# Side-chain swaps in a minibinder against DMP19

The starting design was a 76-residue helical minibinder set against a bacterial protein containing the C-terminal domain of the DNA mimic DMP19. Nothing was measured in a laboratory: all structures and effects on binding were computed.

Target sequence: MEKMTNIIVSDLSFDSKDEYDIIRSNISFINLLLEEGADEELVYEDAFLSYYVDYYDSEYKNGDFSQYVYNSGWNTVINDMVAKGLAKIGATEHLAHFRKMVAVAESLPDEEMSTFLNSQYFGTNNLRDSLNDKGFYDIDEDIMLLNARWLRNHSNLRVLSIDEMFVEAERLLGKHIDRE

Starting binder: MPRNSEGASESDRRSLRFIRRLALRVLGPEEPSKFNLSVSDPDFKELKKAVRRLFEGLIDKEEFKEVLQEYIRRKE

In silico complex, binder last:
């Protein structure tokens, strides 16, 4: 397998009026590579930063910071990718909020965090509620728009047709990919 | 989405997160309890296939939205 050196998105996503579509295309390409057996370290770092920024944005908007903590498994590598990605896209107020929330989670005794990660997320859960902060929604920066615009203006962006994206995936993986 | 699904592959967890993100975008704001997809849900494989078909250009976003709306109706 070869190291990916570009952010790869479809021409349909790049030309779309829906600003999320370019993010969706990048995620779809990365997920295709990983499903077909690529090691994560072979994925282009900046493409993965966009991937994990959208992961954080999604988890927060679905269940606040506690859902990010729970579903990520409180993973230092993921936290580092989110922080770096927020910085790269210029979401400086969101980065400050993220670092504040990381500090809150780090202040918890290790046993309380472990219990939370191994318990049921839904239902009564006092620790979950202590990890939530609605201040996220008061921040004027729009993570999705900043992420999408960062991708559009990236010097290593490659815009390919859907067919060309599969050819590139096969080249990187060194194998055939069955399509419908 | 809760992480307590034993035996779930990392690929399945990535797919689940992506389905939830797309649902949030396509259907708009919903109560968290109304879209409770898990890896063990019998519809997970169908939704995962729909995401792949959307990526391949075999369906468009409106067709994908219809798949999500049918899923929600079945859970009501």

Binder helix 1 laid F18 against target R24, I27 and S28, while its R14, R21 and R25 reached acidic side chains. Helix 3 rested L54 on target R24, and F55 on target S28, M165 and F166. K61 in helix 4 paired with target D18 and D21, and the N-terminal loop lay along target Y70 and N71. All swaps below were in the binder, each step starting from the running best.

## 1. R3F/F55I

R3F/F55I was disfavored by the calculation. In the N-terminal loop, F3 kept the backbone hydrogen bond to target N71 but lost arginine's contacts with Y70 and G73. In helix 3, the shorter I55 no longer reached target M165. Either loss could have mattered, and the start remained the running best.

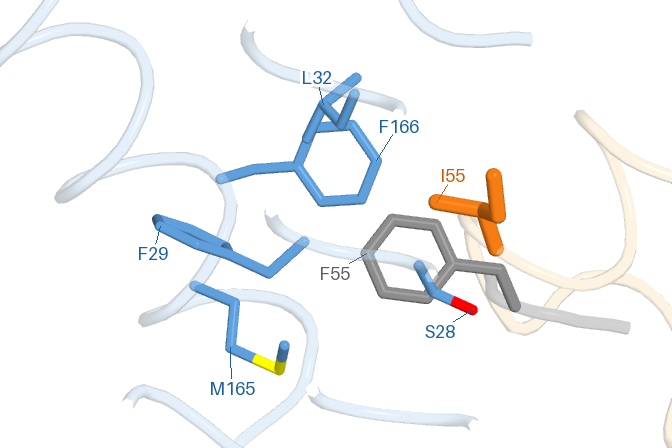
F55I beside target S28, M165 and F166, with the old side chain gray, the new one orange and target residues blue. In every panel, a dashed line is a polar contact in that particular model; the text follows the consensus of the predictions, so the two can differ.

## 2. R21E/L54I

R21E/L54I was computed to be strongly unfavorable and was dropped. The variant could not be placed reliably. Binder R21 had formed salt bridges with target D54 and D57, so glutamate there plausibly met repulsion, although reshaping binder L54 against target R24 may also have contributed.

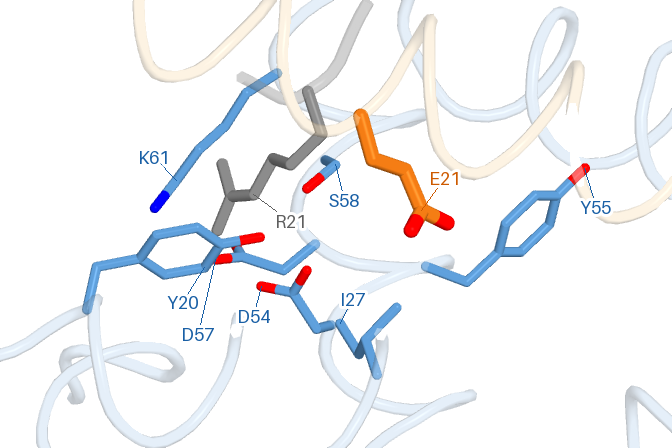
R21E near target Y20, D54, D57 and S58.

## 3. R52A/L58F

With R52A/L58F the modelled interface deteriorated, and neither swap was kept. Alanine removed a hydrogen bond from helix 3 to the backbone of target D178. Binder loop residue L58 had grazed target E180, whereas phenylalanine found no lasting partner.

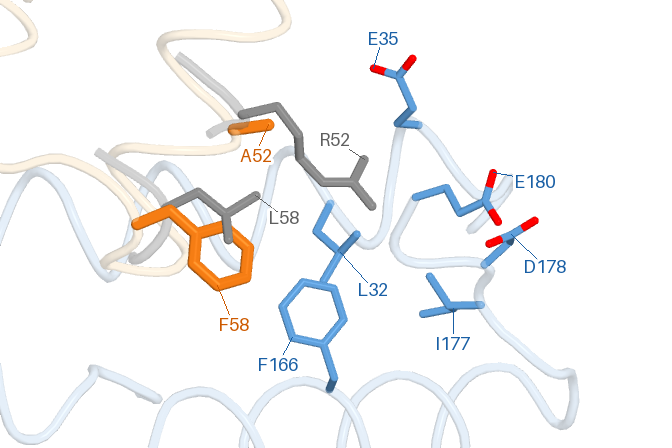
R52A and L58F near target E35, D178 and E180.

## 4. P32F

P32F improved the modelled interface and entered the running best. Both proline and phenylalanine in helix 2 only brushed target N62, so the local contacts did not explain the gain. Elsewhere, binder K48 paired with target E35, and binder E56 met target I162.

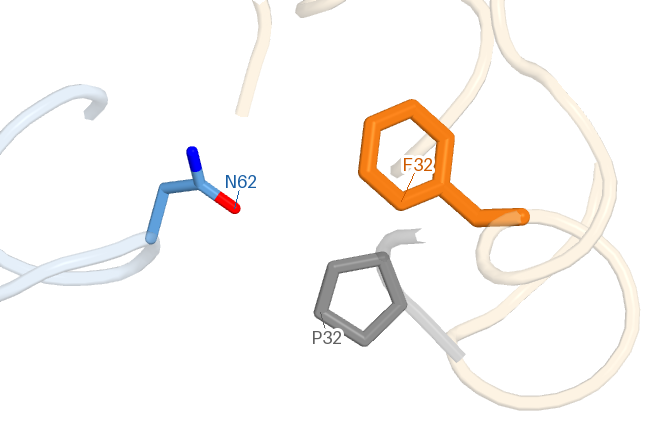
P32F beside target N62, with the old binder laid onto the new pose.

## 5. S15A/R20F

The calculation favored S15A/R20F, and both helix 1 swaps were carried forward. Neither old residue had steadily touched the target; A15 stayed clear, and F20 just reached target N62. Alanine's preference for helices may have steadied the binder, but neither swap was tested alone.

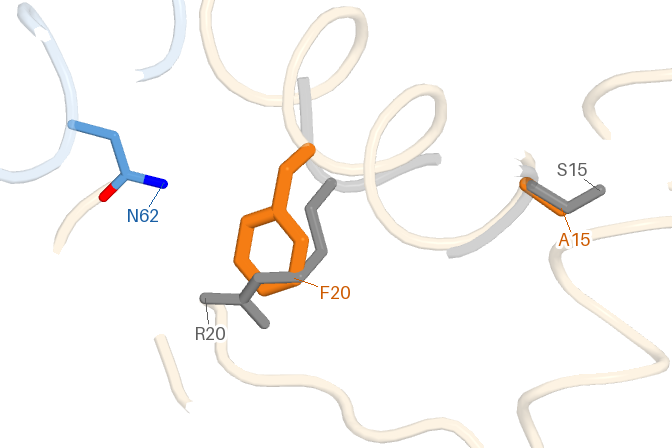
S15A and R20F, shown with target N62.

## 6. R25V

R25V left the modelled interface about as good as before and was not adopted. In the running best, this helix 1 arginine touched target Y20 and M144 and paired with D54 and D57; valine kept only Y20. Binder R21 picked up target D57, and a like-charge approach to target K61 disappeared, perhaps offsetting the losses.

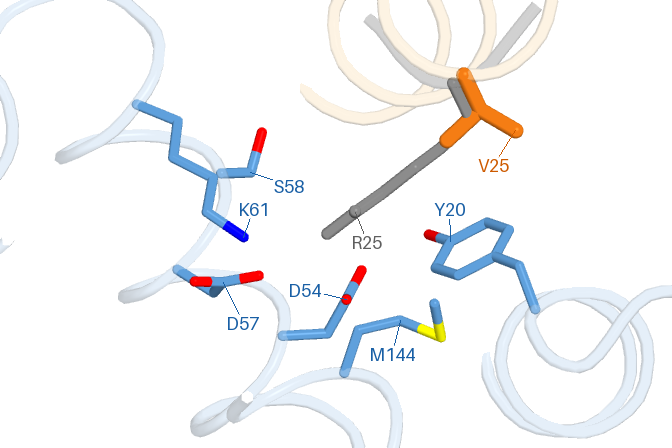
R25V among target Y20, D54, D57, K61 and M144.

## 7. R25H/K61N

R25H/K61N was heavily disfavored and set aside. No dependable binding arrangement emerged. Since position 25 had tolerated valine, suspicion fell on helix 4, where neutral asparagine could not replace lysine's salt bridges to target D18 and D21. Harm from histidine could not be excluded.

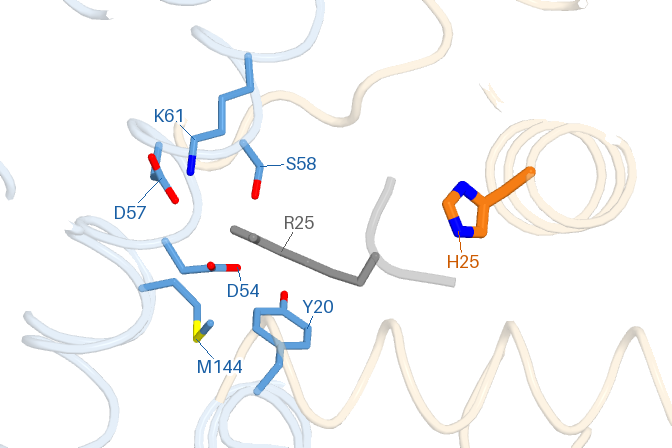
R25H near target Y20, D54 and D57, with the variant laid onto the earlier design's pose.

## 8. S11H/K61D

Under S11H/K61D the modelled interface deteriorated sharply, so the running best stood. In helix 1, H11 met target E35 more fully than serine had. Binder D61 gained a salt bridge to target R24 but put negative charge beside D18 and D21, probably turning attraction into repulsion.

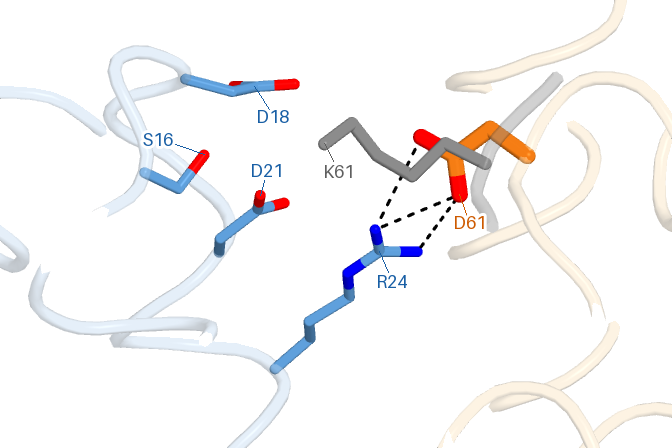
K61D beside target S16, D18, D21 and R24.

## 9. F55I

F55I alone was computed to be highly unfavorable and was discarded. Isoleucine retained target S28 and F166 but again lost M165. This largely hydrophobic patch appeared to need the reach and flat face of a ring, which a short, branched side chain could not supply.

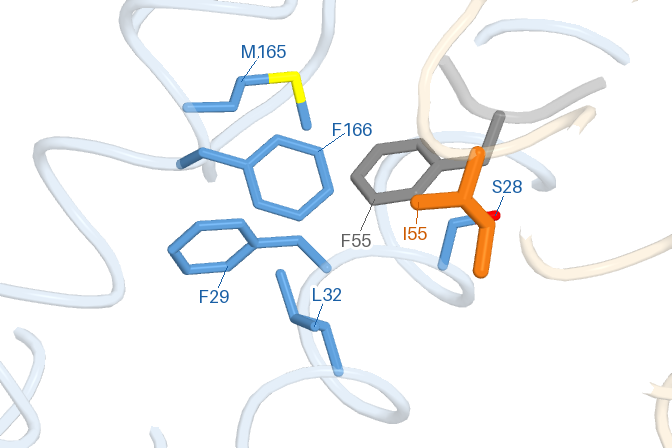
F55I against target S28, F29, L32, M165 and F166.

## 10. L54D

The calculation strongly disfavored L54D, which went no further. Aspartate in helix 3 kept leucine's contact with target R24 and even added a salt bridge to it, but the binder shifted on the target. Stripping water from a carboxylate may have cost more than the ion pair returned.

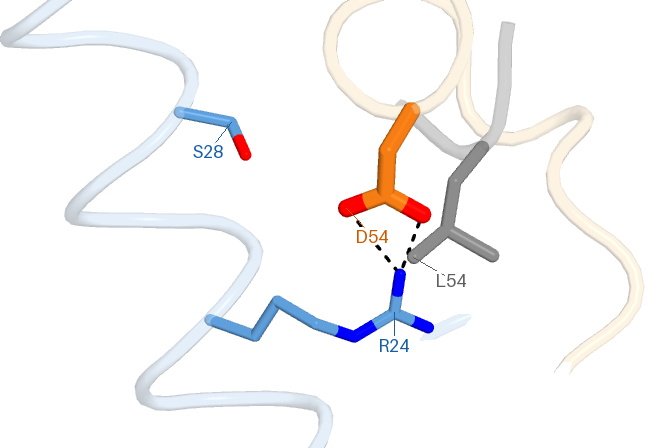
L54D next to target R24 and S28.

## 11. F18H/F32M

F18H/F32M was computed to be roughly neutral, leaving the running best in place. In helix 1, H18 kept target I27 and S28, lost R24 and hydrogen-bonded to N31, suggesting that a polar ring could also serve here. Binder M32 touched target N62 more lightly than F32 now did.

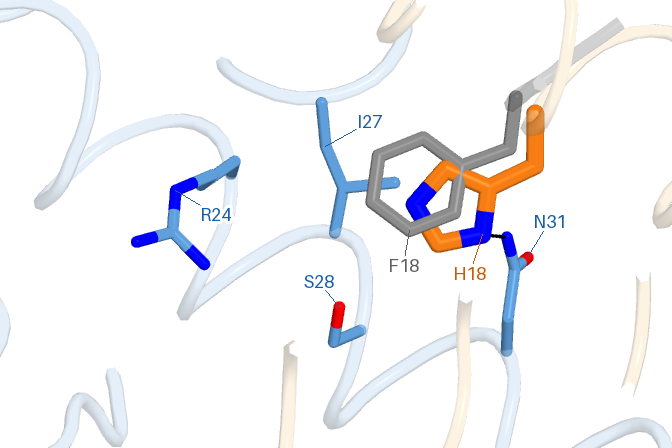
F18H among target R24, I27, S28 and N31.

## 12. R17S/F20H

R17S/F20H made little difference to the calculation and was not retained. Serine gave up arginine's salt bridge to target E59 and only skimmed Y55, while binder H20 lost a faint contact with target N62. These helix 1 contacts seemed dispensable, though new hydrogen bonds from binder R14 to target Y51 and Y52 may have compensated.

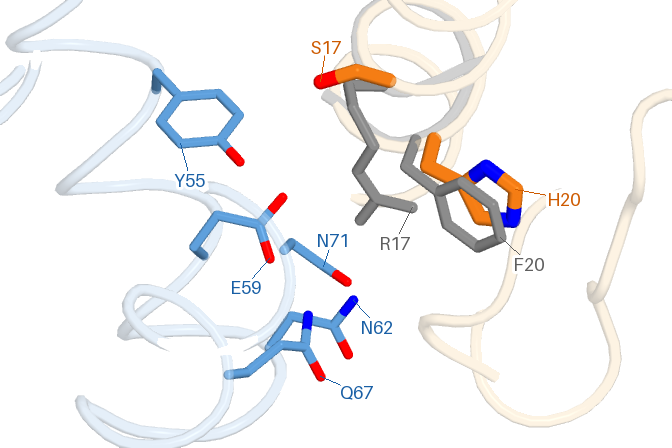
R17S and F20H near target Y55, E59 and N62.

## 13. N4E/F55I

The modelled interface deteriorated greatly with N4E/F55I, and both swaps were dropped. Binder loop residue 4 lost its slight contact with target Y70, and binder I55 held only target S28, missing M165 and F166. Judging from step 9, F55I could have sufficed to cause the decline.

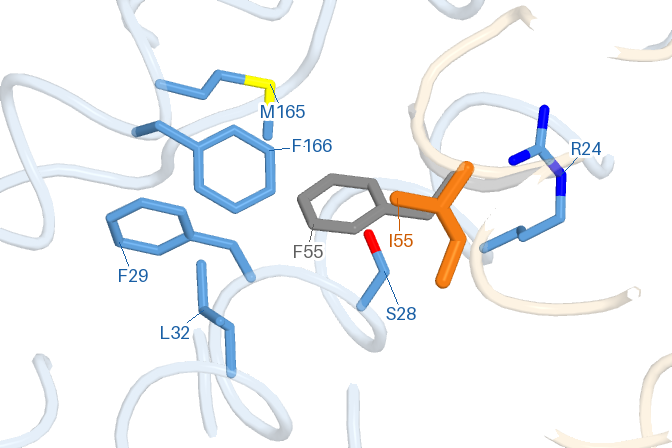
F55I with target R24, S28, M165 and F166.

## 14. E56L/K61D

E56L/K61D was computed to be very unfavorable and was left behind. In helix 3, leucine stayed against target F166 and R179 but lacked glutamate's salt bridge to the latter. Binder D61 again traded lysine's acidic partners for target R24 while sitting near D18. Charge reversal was a likely cause, though never isolated.

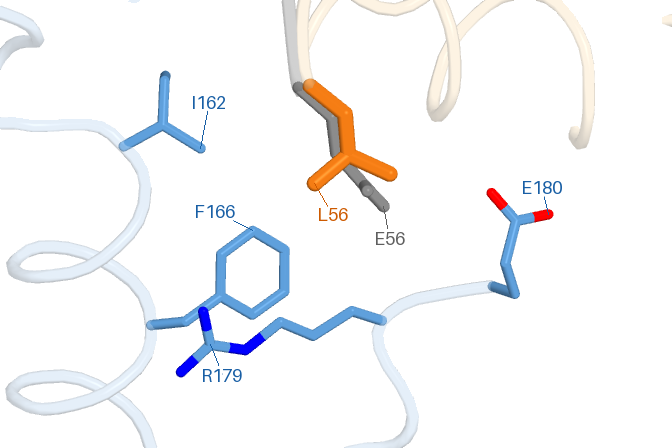
E56L beside target I162, F166 and R179.

## 15. R25K/L58R

R25K/L58R was severely disfavored by the calculation, and the running best was unchanged. The variant had no trustworthy placement, so contacts offered no explanation. Lysine preserved the charge at binder position 25, where even valine had been tolerated. That pointed tentatively to the loop swap, which replaced a leucine then resting on target E180.

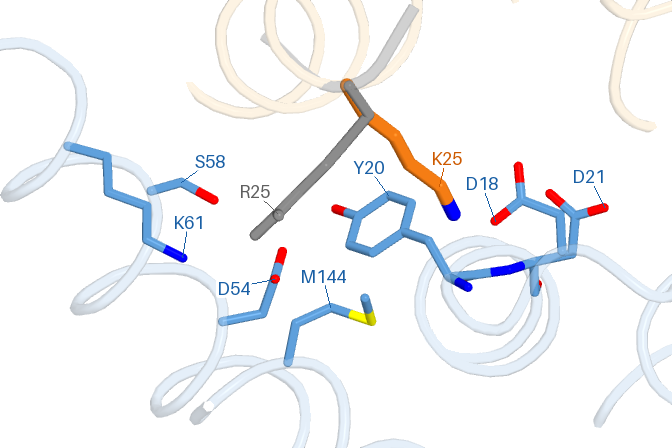
R25K near target Y20, D54 and M144, with the variant laid onto the earlier design's pose.

## 16. R17D/R21H

With R17D/R21H the modelled interface improved, giving a new running best. In helix 1, H21 gave up arginine's salt bridge to target D54, stayed against Y55 and S58, and hydrogen-bonded to E59. Binder D17 kept target Y55 but faced E59 with like charge, while binder R3 took over that salt bridge. This rearranged network may have outweighed the repulsion, but neither swap could be credited separately.

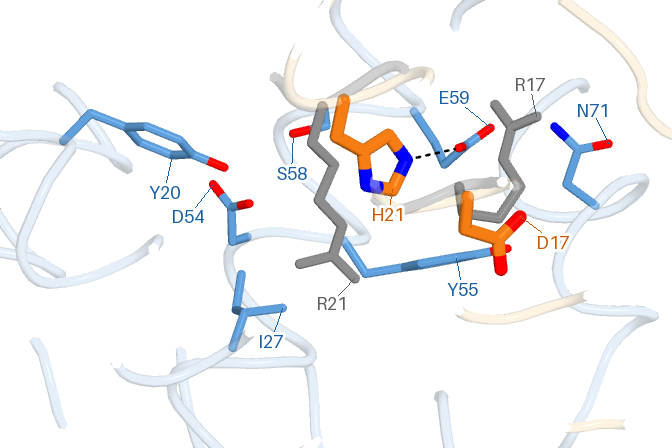
R17D and R21H near target D54, Y55, S58 and E59.

## The overall best and what this target wants

The overall best carried S15A/R17D/R20F/R21H/P32F and was computed to be far more favorable than the start, with a confidently predicted interface.

Final binder: MPRNSEGASESDRRALDFIFHLALRVLGPEEFSKFNLSVSDPDFKELKKAVRRLFEGLIDKEEFKEVLQEYIRRKE

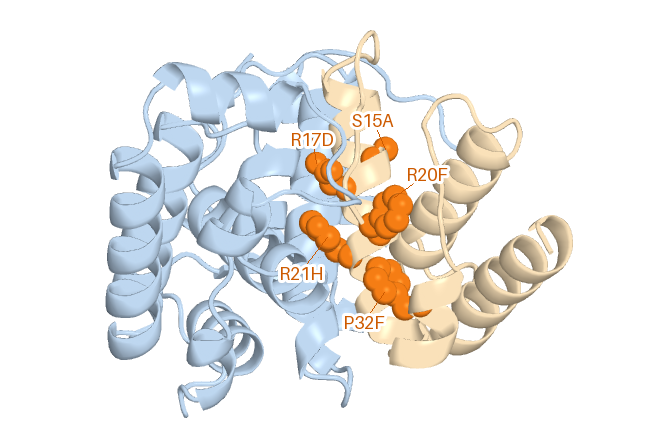
The final complex, with the target pale blue, the binder pale orange and side chains that differ from the start as orange spheres.

The predictions favored an aromatic ring at binder position 55 against target M165 and F166, and leucine at binder position 54 against target R24; single swaps supported both. Paired swaps suggested keeping a positive side chain at binder position 61, facing target D18 and D21.

Helix 1 carried much of the remaining interface and allowed more variety. Position 18 accepted phenylalanine or histidine, 25 arginine or valine, and 17 basic, neutral or acidic residues in the combinations tried. The calculation preferred binder H21 together with D17, A15 together with F20, and phenylalanine over proline at 32 in helix 2.

The predictions argued against isoleucine at binder position 55, aspartate at 54 and, less directly, acidic residues at 21 or 61. They gave no reason to pursue a salt bridge to target R24 at the expense of the neighboring contacts: each variant that gained one was strongly disfavored.